# A designed minibinder at the paired phenylalanines of a CENP-V/GFA domain

Two adjacent phenylalanines, the first ending a strand and the second beginning a loop, are the most distinctive feature of this site on the CENP-V/GFA domain-containing protein from Aspergillaceae. Charged residues flank them, and a small polar loop lies nearby. The binder is a 94-residue minibinder. Structures and outcomes alike were computed: modelled interfaces, not laboratory affinities, decided how each mutant was judged.

Target sequence: MPTLTGSCLCRSIEYRLRLASIDDARASLCHCRNCKKAFGTNYGLTAKVPKDTFNLTKGLPKEHVADNGSGAVIHREFCQNCGSFILEYGDAAKEHFRYICVGSLDDPEALLPKGEFFCKSRANWLPEIPSMFSMLISWGGGGFRNL

Starting binder sequence: MKYKLYFPDGDVAILPVEPNELKKLEEDEDFRDAAADVIKSMIAMGDPELREKLKGRKLELYLERDEDGEPKRVRVYLGDDEYLDIEVRRVKEN

The predicted pose of the binder on its target:
């Protein structure tokens, strides 16, 4: 049973993900304006996990709640001490899923992106990010690094 | 499996879909509601008129399949017999 750990920058907040399978965590990029603002970079990157797999092991994040411009209410949780963004979720998902900020994982490459949202707003300098798992399955062993 | 969703404003989402997740969309209301909220964000963010139209409403979606049973379209009902369509195409894996 895969176990991942993460924290904010100052480590006042620490958490654990206990996954039945690594496939239960779906990482995706998001290029919407709100993700760019919330992450402070040209895209968001979160891993969707079942709610019950996420457990705080230290500290409590502070929460910001707002309409994302669509009528959907989004909760964003961050460290009050250092500002690190930890997770988000919408009201429709609040009982079922959490979206973990991938950069808060202790191993930031533990979860490869498999999806992408708001692709029209992808920054011009950012190349398309291939799905490593999908490429391996598609080629049946034909090579991960094909172009 | 991976699908591209083409939105009416020209935006695109790329989604990995496991075989059991299509079943969950049909059988699991909570999974379906979370997916609908993502779609609501894609169609209404930055569109004040559509945001007001959908405010406080659970998004009503209809998944249309082609003759082979593959997802082809998601229709989003806006009320008053109005709708918009999200075209769905399967991405061929290289």
């Amino acid at each position: 049973m895969p176990t991942l750990t993460g924290s904010c920058l100052c480590r006042s907040i620490e958490y654990r993900l206990r996954l039945a399978s690594i496939d239960d965590a779906r990482a995706s990029l998001c290029h919407c304006r709100n993700c760019k603002k919330a992450f402070g970079t040209n895209y968001g990157l979160t891993a969707k996990v079942p709610k019950d797999t996420f457990n705080l092991t230290k500290g409590l994040p502070k929460e910001h709640v707002a309409d994302n411009g669509s009528g959907a209410v989004i909760h964003r949780e961050f460290c009050q001490n250092c500002g690190s963004f930890i997770l988000e979720y919408g009201d429709a998902a609040k009982e079922h899923f959490r979206y973990i900020c991938v950069g808060s994982l202790d191993d930031p490459e533990a979860l490869l992106p498999k999806g992408e949202f708001f692709c029209k707003s992808r920054a011009n300098w950012l190349p398309e990010i291939p799905s490593m798992f999908s490429m391996l399955i598609s080629w049946g062993g034909g090579g991960f690094r094909n172009l | 499996m991976k699908y591209k969703l083409y939105f009416p404003d020209g935006d695109v989402a790329i989604l990995p879909v496991e075989p059991n997740e299509l079943k969950k969309l049909e059988e699991d209301e909570d999974f379906r509601d979370a997916a609908a909220d993502v779609i609501k964000s894609m169609i209404a963010m930055g569109d004040p008129e559509l945001r007001e139209k959908l405010k406080g409403r659970k998004l009503e979606l209809y998944l249309e399949r082609d003759e082979d049973g593959e997802p082809k379209r998601v229709r989003v009902y806006l009320g008053d017999d109005e709708y918009l369509d999200i075209e769905v195409r399967r991405v061929k894996e290289n």

In the starting model, the binder's second strand ran along target residues Glu116 to Lys120, while its second helix covered Phe117, Phe118 and the loop from Asn68 to Ser70. Each mutant below was compared with the working design, the best found up to that point.

## Phe117 and the Ser70 loop

The first mutant carried Ala13→Gly, in the binder's second strand, and was predicted to impair binding severely. Ala13 had packed against target Phe117; with glycine, the model no longer placed the binder reliably. Glycine has no side chain to offer the aromatic ring, which may be part of the reason. The working design kept Ala13.

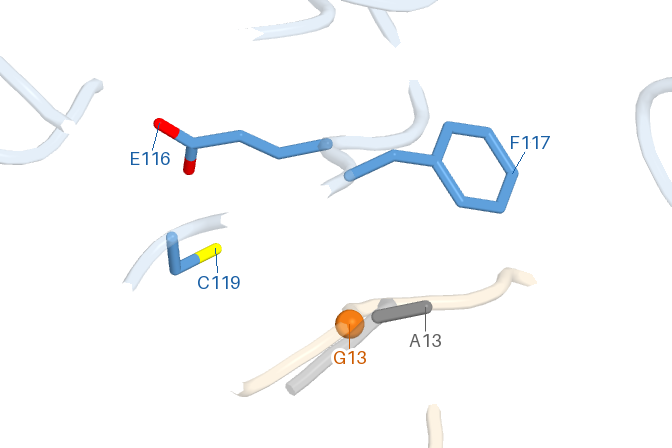
Close-up of Ala13→Gly, with the old side chain in gray, the new one in orange and target residues Glu116, Phe117 and Cys119 in blue. These views use one predicted model apiece and draw its polar contacts as dashes; a bond that most other predictions lack is treated as absent in the text.

Ala44→Asn, on the second helix, was expected to reduce affinity. Asn44 still packed against target Ser70, as alanine had, and binder Ile14 gained a contact with Glu128. However, the salt bridge between binder Arg51 and target Asp67 disappeared, and losing that pairing of opposite charges may have contributed. Alanine stayed.

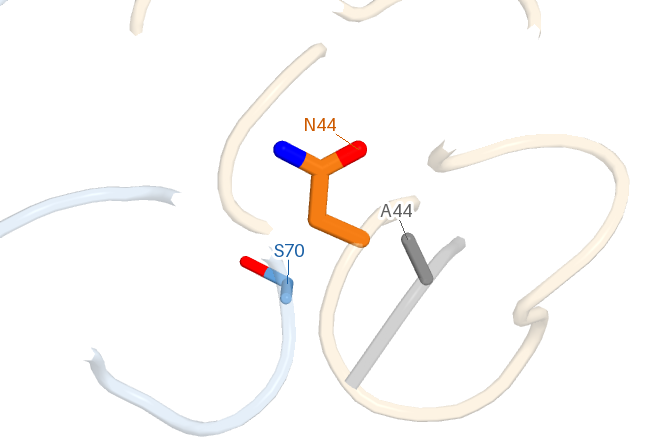
Close-up of Ala44→Asn beside target Ser70.

With Ala13→Glu, the second strand received a long, charged side chain, and the mutant was predicted to impair binding severely. Here too the model lost a dependable placement, so no new contacts could be read. A bulky negative charge probably suits the nonpolar surface of Phe117 poorly. Ala13 was retained.

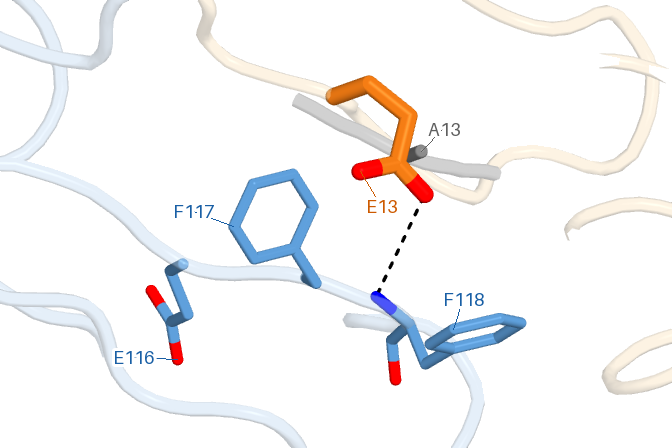
Close-up of Ala13→Glu with target residues Glu116, Phe117 and Phe118.

Ser41→Tyr/Ala44→Val changed two positions on the second helix and was predicted to improve binding. Ser41 had made one hydrogen bond to target Asn68. Tyr41 instead packed against Cys32, Asn68, Ser70 and Phe118 and hydrogen-bonded to Asn34, while Val44 kept the Ser70 contact. The binder shifted, and its Lys40 gained a hydrogen bond to the backbone of Ser70. Tyrosine's larger aromatic surface plausibly helped, but the pair was not separated. Both substitutions entered the working design.

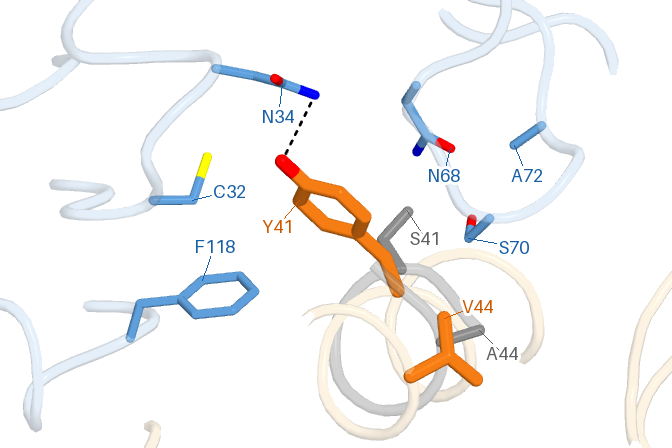
Close-up of Ser41→Tyr and Ala44→Val with target residues Cys32, Asn34, Asn68, Ser70, Ala72 and Phe118.

## The Lys120 end and the Ala92 side

Gly10→Glu, in the second strand, was predicted to impair binding severely. Gly10 had only grazed target Lys120, and the glutamate mutant had no trustworthy modelled placement. Opposite charges should attract here, so the added bulk is the likelier problem. Glycine remained.

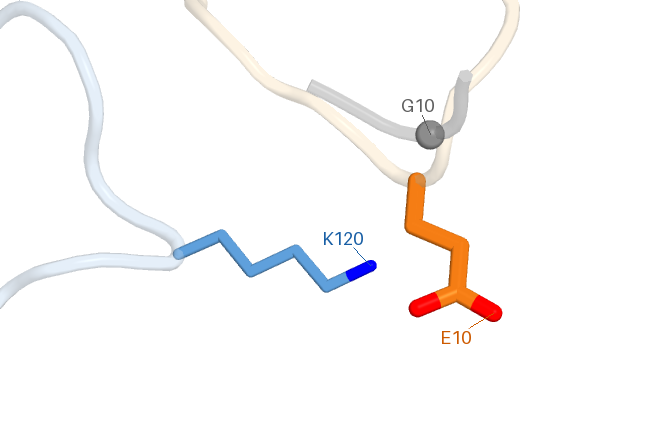
Close-up of Gly10→Glu beside target Lys120.

The mutant Asp9→Asn/Lys40→Asn, which altered a loop and the second helix, was expected to reduce affinity. Its listed contacts survived: the backbone of residue 9 still hydrogen-bonded to target Lys120, and the side chain of residue 40 still reached the backbone of Ser70. Contacts therefore do not explain the result, though removing a negative charge near Lys120 may have mattered. Neither substitution was kept.

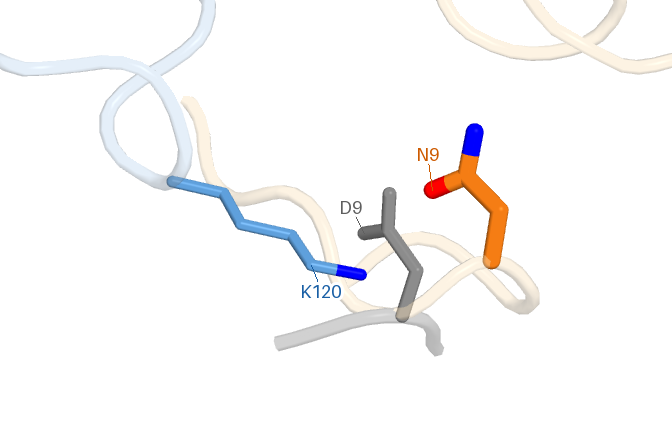
Close-up of Asp9→Asn beside target Lys120.

Ala34→Gly/Leu50→Met, on the second and third helices, left predicted binding essentially unchanged. Ala34 had made slight contact with target Ala92, and Gly34 made none that lasted; residue 50 had no steady target contact in either form. Binder Leu15 lost its packing on Phe117 while Ile14 gained Cys119. So little contact at the two altered positions may explain the flat result. The working design stood.

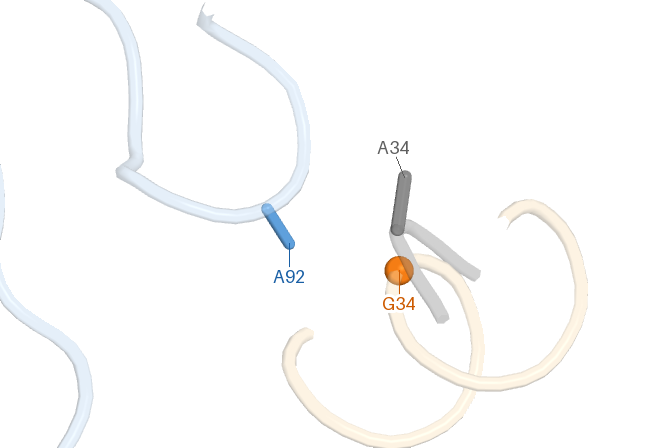
Close-up of Ala34→Gly beside target Ala92.

Asp11→Tyr, in the second strand, was predicted to impair binding severely. Asp11 had packed against target Phe118 and Lys120, and its side chain had hydrogen-bonded to the backbone of Cys119 and Lys120. None of this could be traced in the mutant, whose placement was uncertain. Tyrosine is larger and lacks the negative charge that suits a site beside lysine. Aspartate was kept.

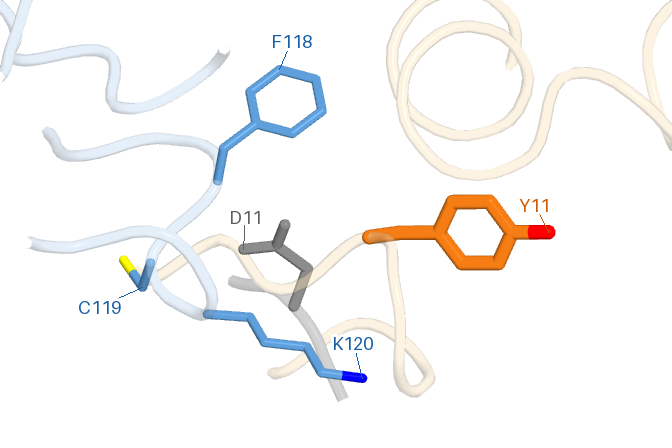
Close-up of Asp11→Tyr with target residues Phe118, Cys119 and Lys120.

For Glu21→Leu/Ala34→Leu, on the first and second helices, no real change in affinity was expected. Leu21 gave up the salt bridge to target Arg26, whereas Leu34 packed against Ala92, Ala93 and Phe97. Elsewhere, Arg51 regained its salt bridge with Asp67, but Lys40 lost its bond to Ser70. Added nonpolar contact may have offset the lost charge pairing. The pair was not carried forward.

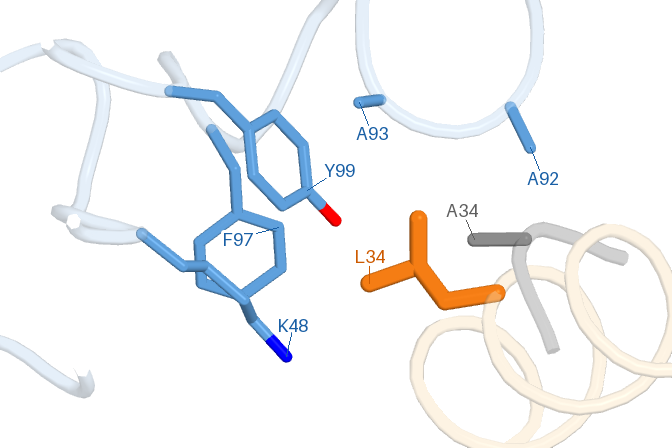
Close-up of Ala34→Leu with target residues Lys48, Ala92, Ala93, Phe97 and Tyr99.

## From Phe117 across the helix face

Leu15→Val, in the second strand, was predicted to improve binding. Valine still packed against target Phe117, so the clearer differences lay nearby: Pro16 gained contact with Gly115, and Glu18 formed a salt bridge with Arg26. Met42 lost its contact with Phe117. The new pairing of opposite charges may account for some of the gain. Val15 joined the working design.

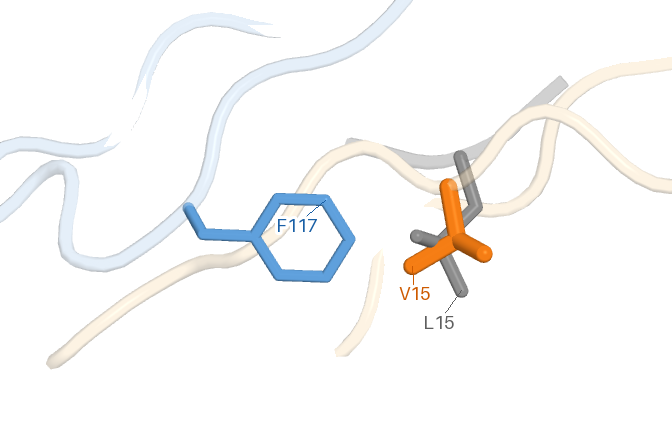
Close-up of Leu15→Val beside target Phe117.

The mutant Asp9→Trp/Tyr41→Thr was predicted to impair binding severely. Trp9 preserved the backbone hydrogen bond to target Lys120. Thr41 hydrogen-bonded to Asn68 and packed against Phe118, but lost tyrosine's contacts with Cys32, Asn34 and Ser70; the Glu18–Arg26 salt bridge also vanished. Threonine's smaller size fits the reduced contact, although the share owed to each substitution is unknown. Asp9 and Tyr41 were retained.

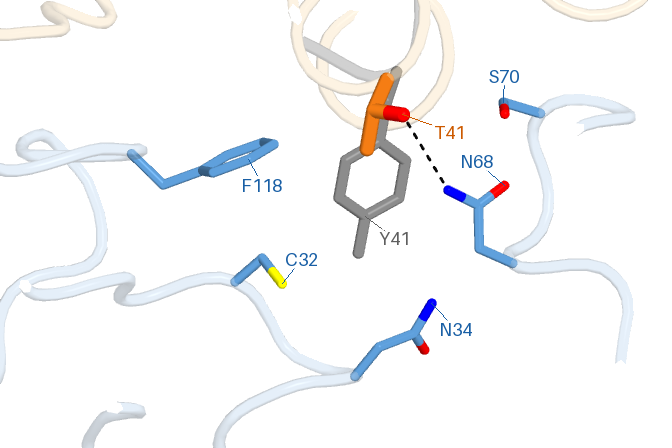
Close-up of Tyr41→Thr with target residues Cys32, Asn34, Asn68, Ser70 and Phe118.

Asp37→Gln/Met45→Phe, both on the second helix, was likewise expected to reduce affinity greatly. Gln37 packed against target Ala92 rather than Ala72. Phe45 left Gly69 for Arg33, Asn34 and Phe118, and the salt bridge between Glu18 and Arg26 was lost. Phenylalanine's rigid bulk may have disturbed the surrounding fit, but the pair leaves this open. Neither change was adopted.

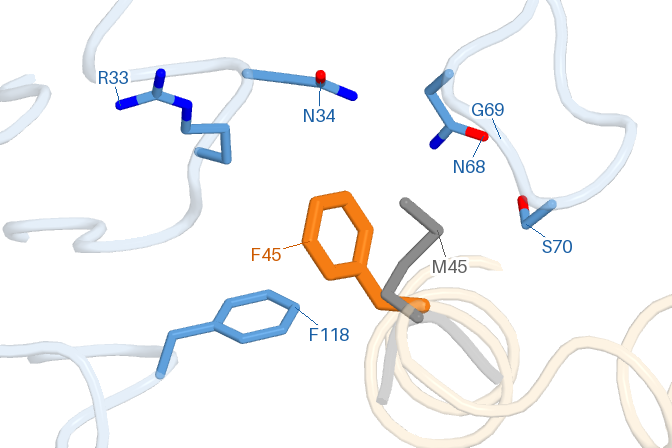
Close-up of Met45→Phe with target residues Arg33, Asn34, Asn68, Gly69, Ser70 and Phe118.

Asp11→Tyr/Arg51→Leu, spanning the second strand and third helix, was predicted to impair binding severely. The model gave no dependable placement, obscuring what became of Asp11's contacts and of Arg51's hydrogen bond to the backbone of target Gly69. Asp11→Tyr alone had already done comparable predicted harm, perhaps through lost charge and added size, so the effect of leucine at 51 cannot be judged. Both original residues remained.

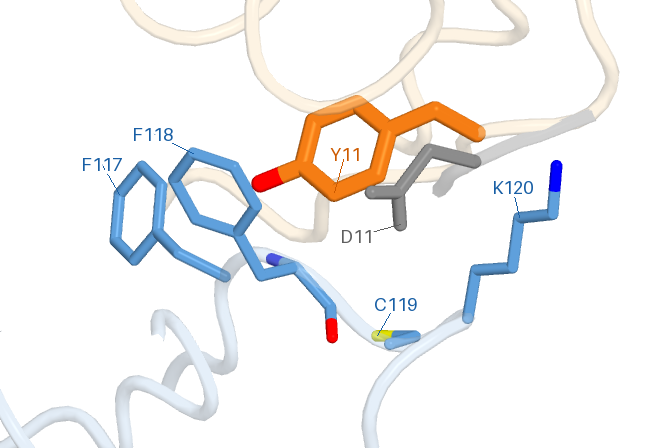
Close-up of Asp11→Tyr, the mutant laid onto the earlier design's pose, with target residues Phe117, Phe118, Cys119 and Lys120.

Met42→Tyr/Met45→Leu, on the second helix, was expected to reduce affinity. Tyr42 kept packing against target Phe118 and added a hydrogen bond to its backbone, while Leu45 moved from Gly69 to Phe118. Asp9 even gained a salt bridge with Lys120, though Val38 lost Phe117. These contacts do not clearly explain the decline. Both methionines stayed.

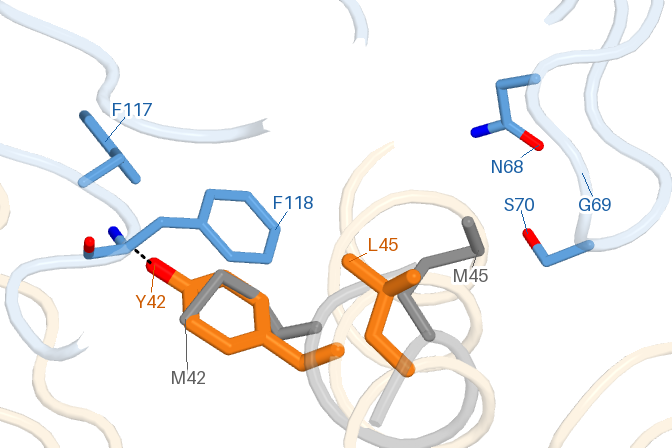
Close-up of Met42→Tyr and Met45→Leu with target residues Asn68, Gly69, Ser70, Phe117 and Phe118.

## The Lys114 and Ile129 side

Pro16→Leu/Phe31→Met, in the second strand and second helix, was predicted to improve binding. Pro16 had packed against target Arg26, Lys114 and Gly115. Leu16 packed against Lys114, Ile129, Ser131 and Met132, with backbone hydrogen bonds to Arg26 and Lys114. The binder shifted, bringing Lys2 and Lys4 into salt bridges with Glu128; Val15 lost its contact with Phe117. Leucine's nonpolar side chain suits Ile129 and Met132, a plausible contributor. Residue 31 had no steady contact before or after, but was not tested alone. Both substitutions were kept.

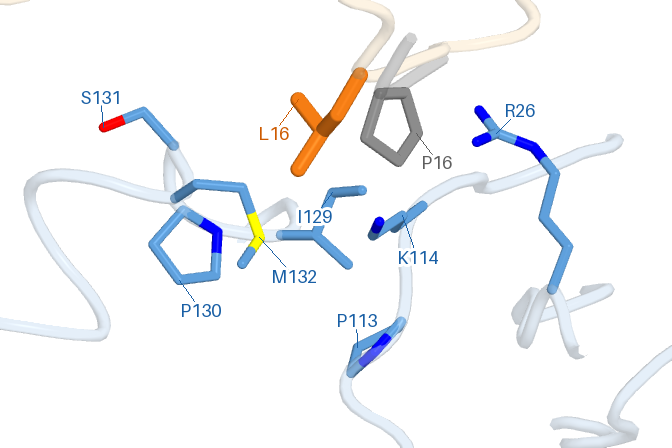
Close-up of Pro16→Leu, the old binder laid onto the new pose, with target residues Arg26, Pro113, Lys114, Ile129, Pro130, Ser131 and Met132.

This last mutant was the best overall and was predicted to bind far better than the starting design. It combined Leu15→Val, Pro16→Leu, Phe31→Met, Ser41→Tyr and Ala44→Val.

Final binder sequence: MKYKLYFPDGDVAIVLVEPNELKKLEEDEDMRDAAADVIKYMIVMGDPELREKLKGRKLELYLERDEDGEPKRVRVYLGDDEYLDIEVRRVKEN

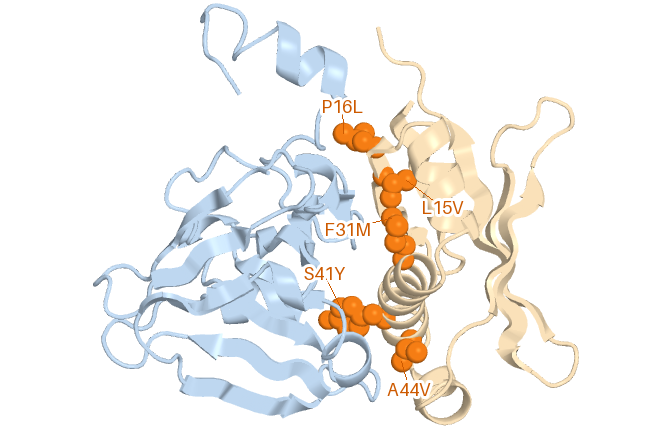
The whole final complex, with the target in pale blue, the binder in pale orange and the side chains that differ from the start as orange spheres.

## What this target wants from a binder

The predictions favor a close-fitting second strand. Position 13 needs a small nonpolar residue against Phe117: alanine surpassed both glycine and glutamate. Position 11 favors aspartate beside Cys119 and Lys120, and glycine at 10 should not be exchanged for glutamate. Valine was favored over leucine at 15. Leucine at 16 looks suited to the Ile129 and Met132 side, though it was tested only alongside a change at 31.

On the second helix, tyrosine at 41 is the leading choice for Cys32, Asn34, Asn68 and Phe118, with valine at 44 near Ser70. These arrived together; separately, asparagine at 44 was predicted to be worse than alanine. Methionines at 42 and 45 are the safer choice, since the pairs that altered them fared worse. Position 34 appears tolerant, as glycine and leucine each appeared in pairs with little effect.

Charge should complement the target: lysines at 2 and 4 face Glu128, and arginine at 51 faces Asp67, though none of these was tested conclusively. Aspartate at 9 is also worth keeping near Lys120, with the same caution, because both replacements were tested in pairs. Above all, the predictions advise against bulk or misplaced charge in the strand beside Phe117 and Lys120.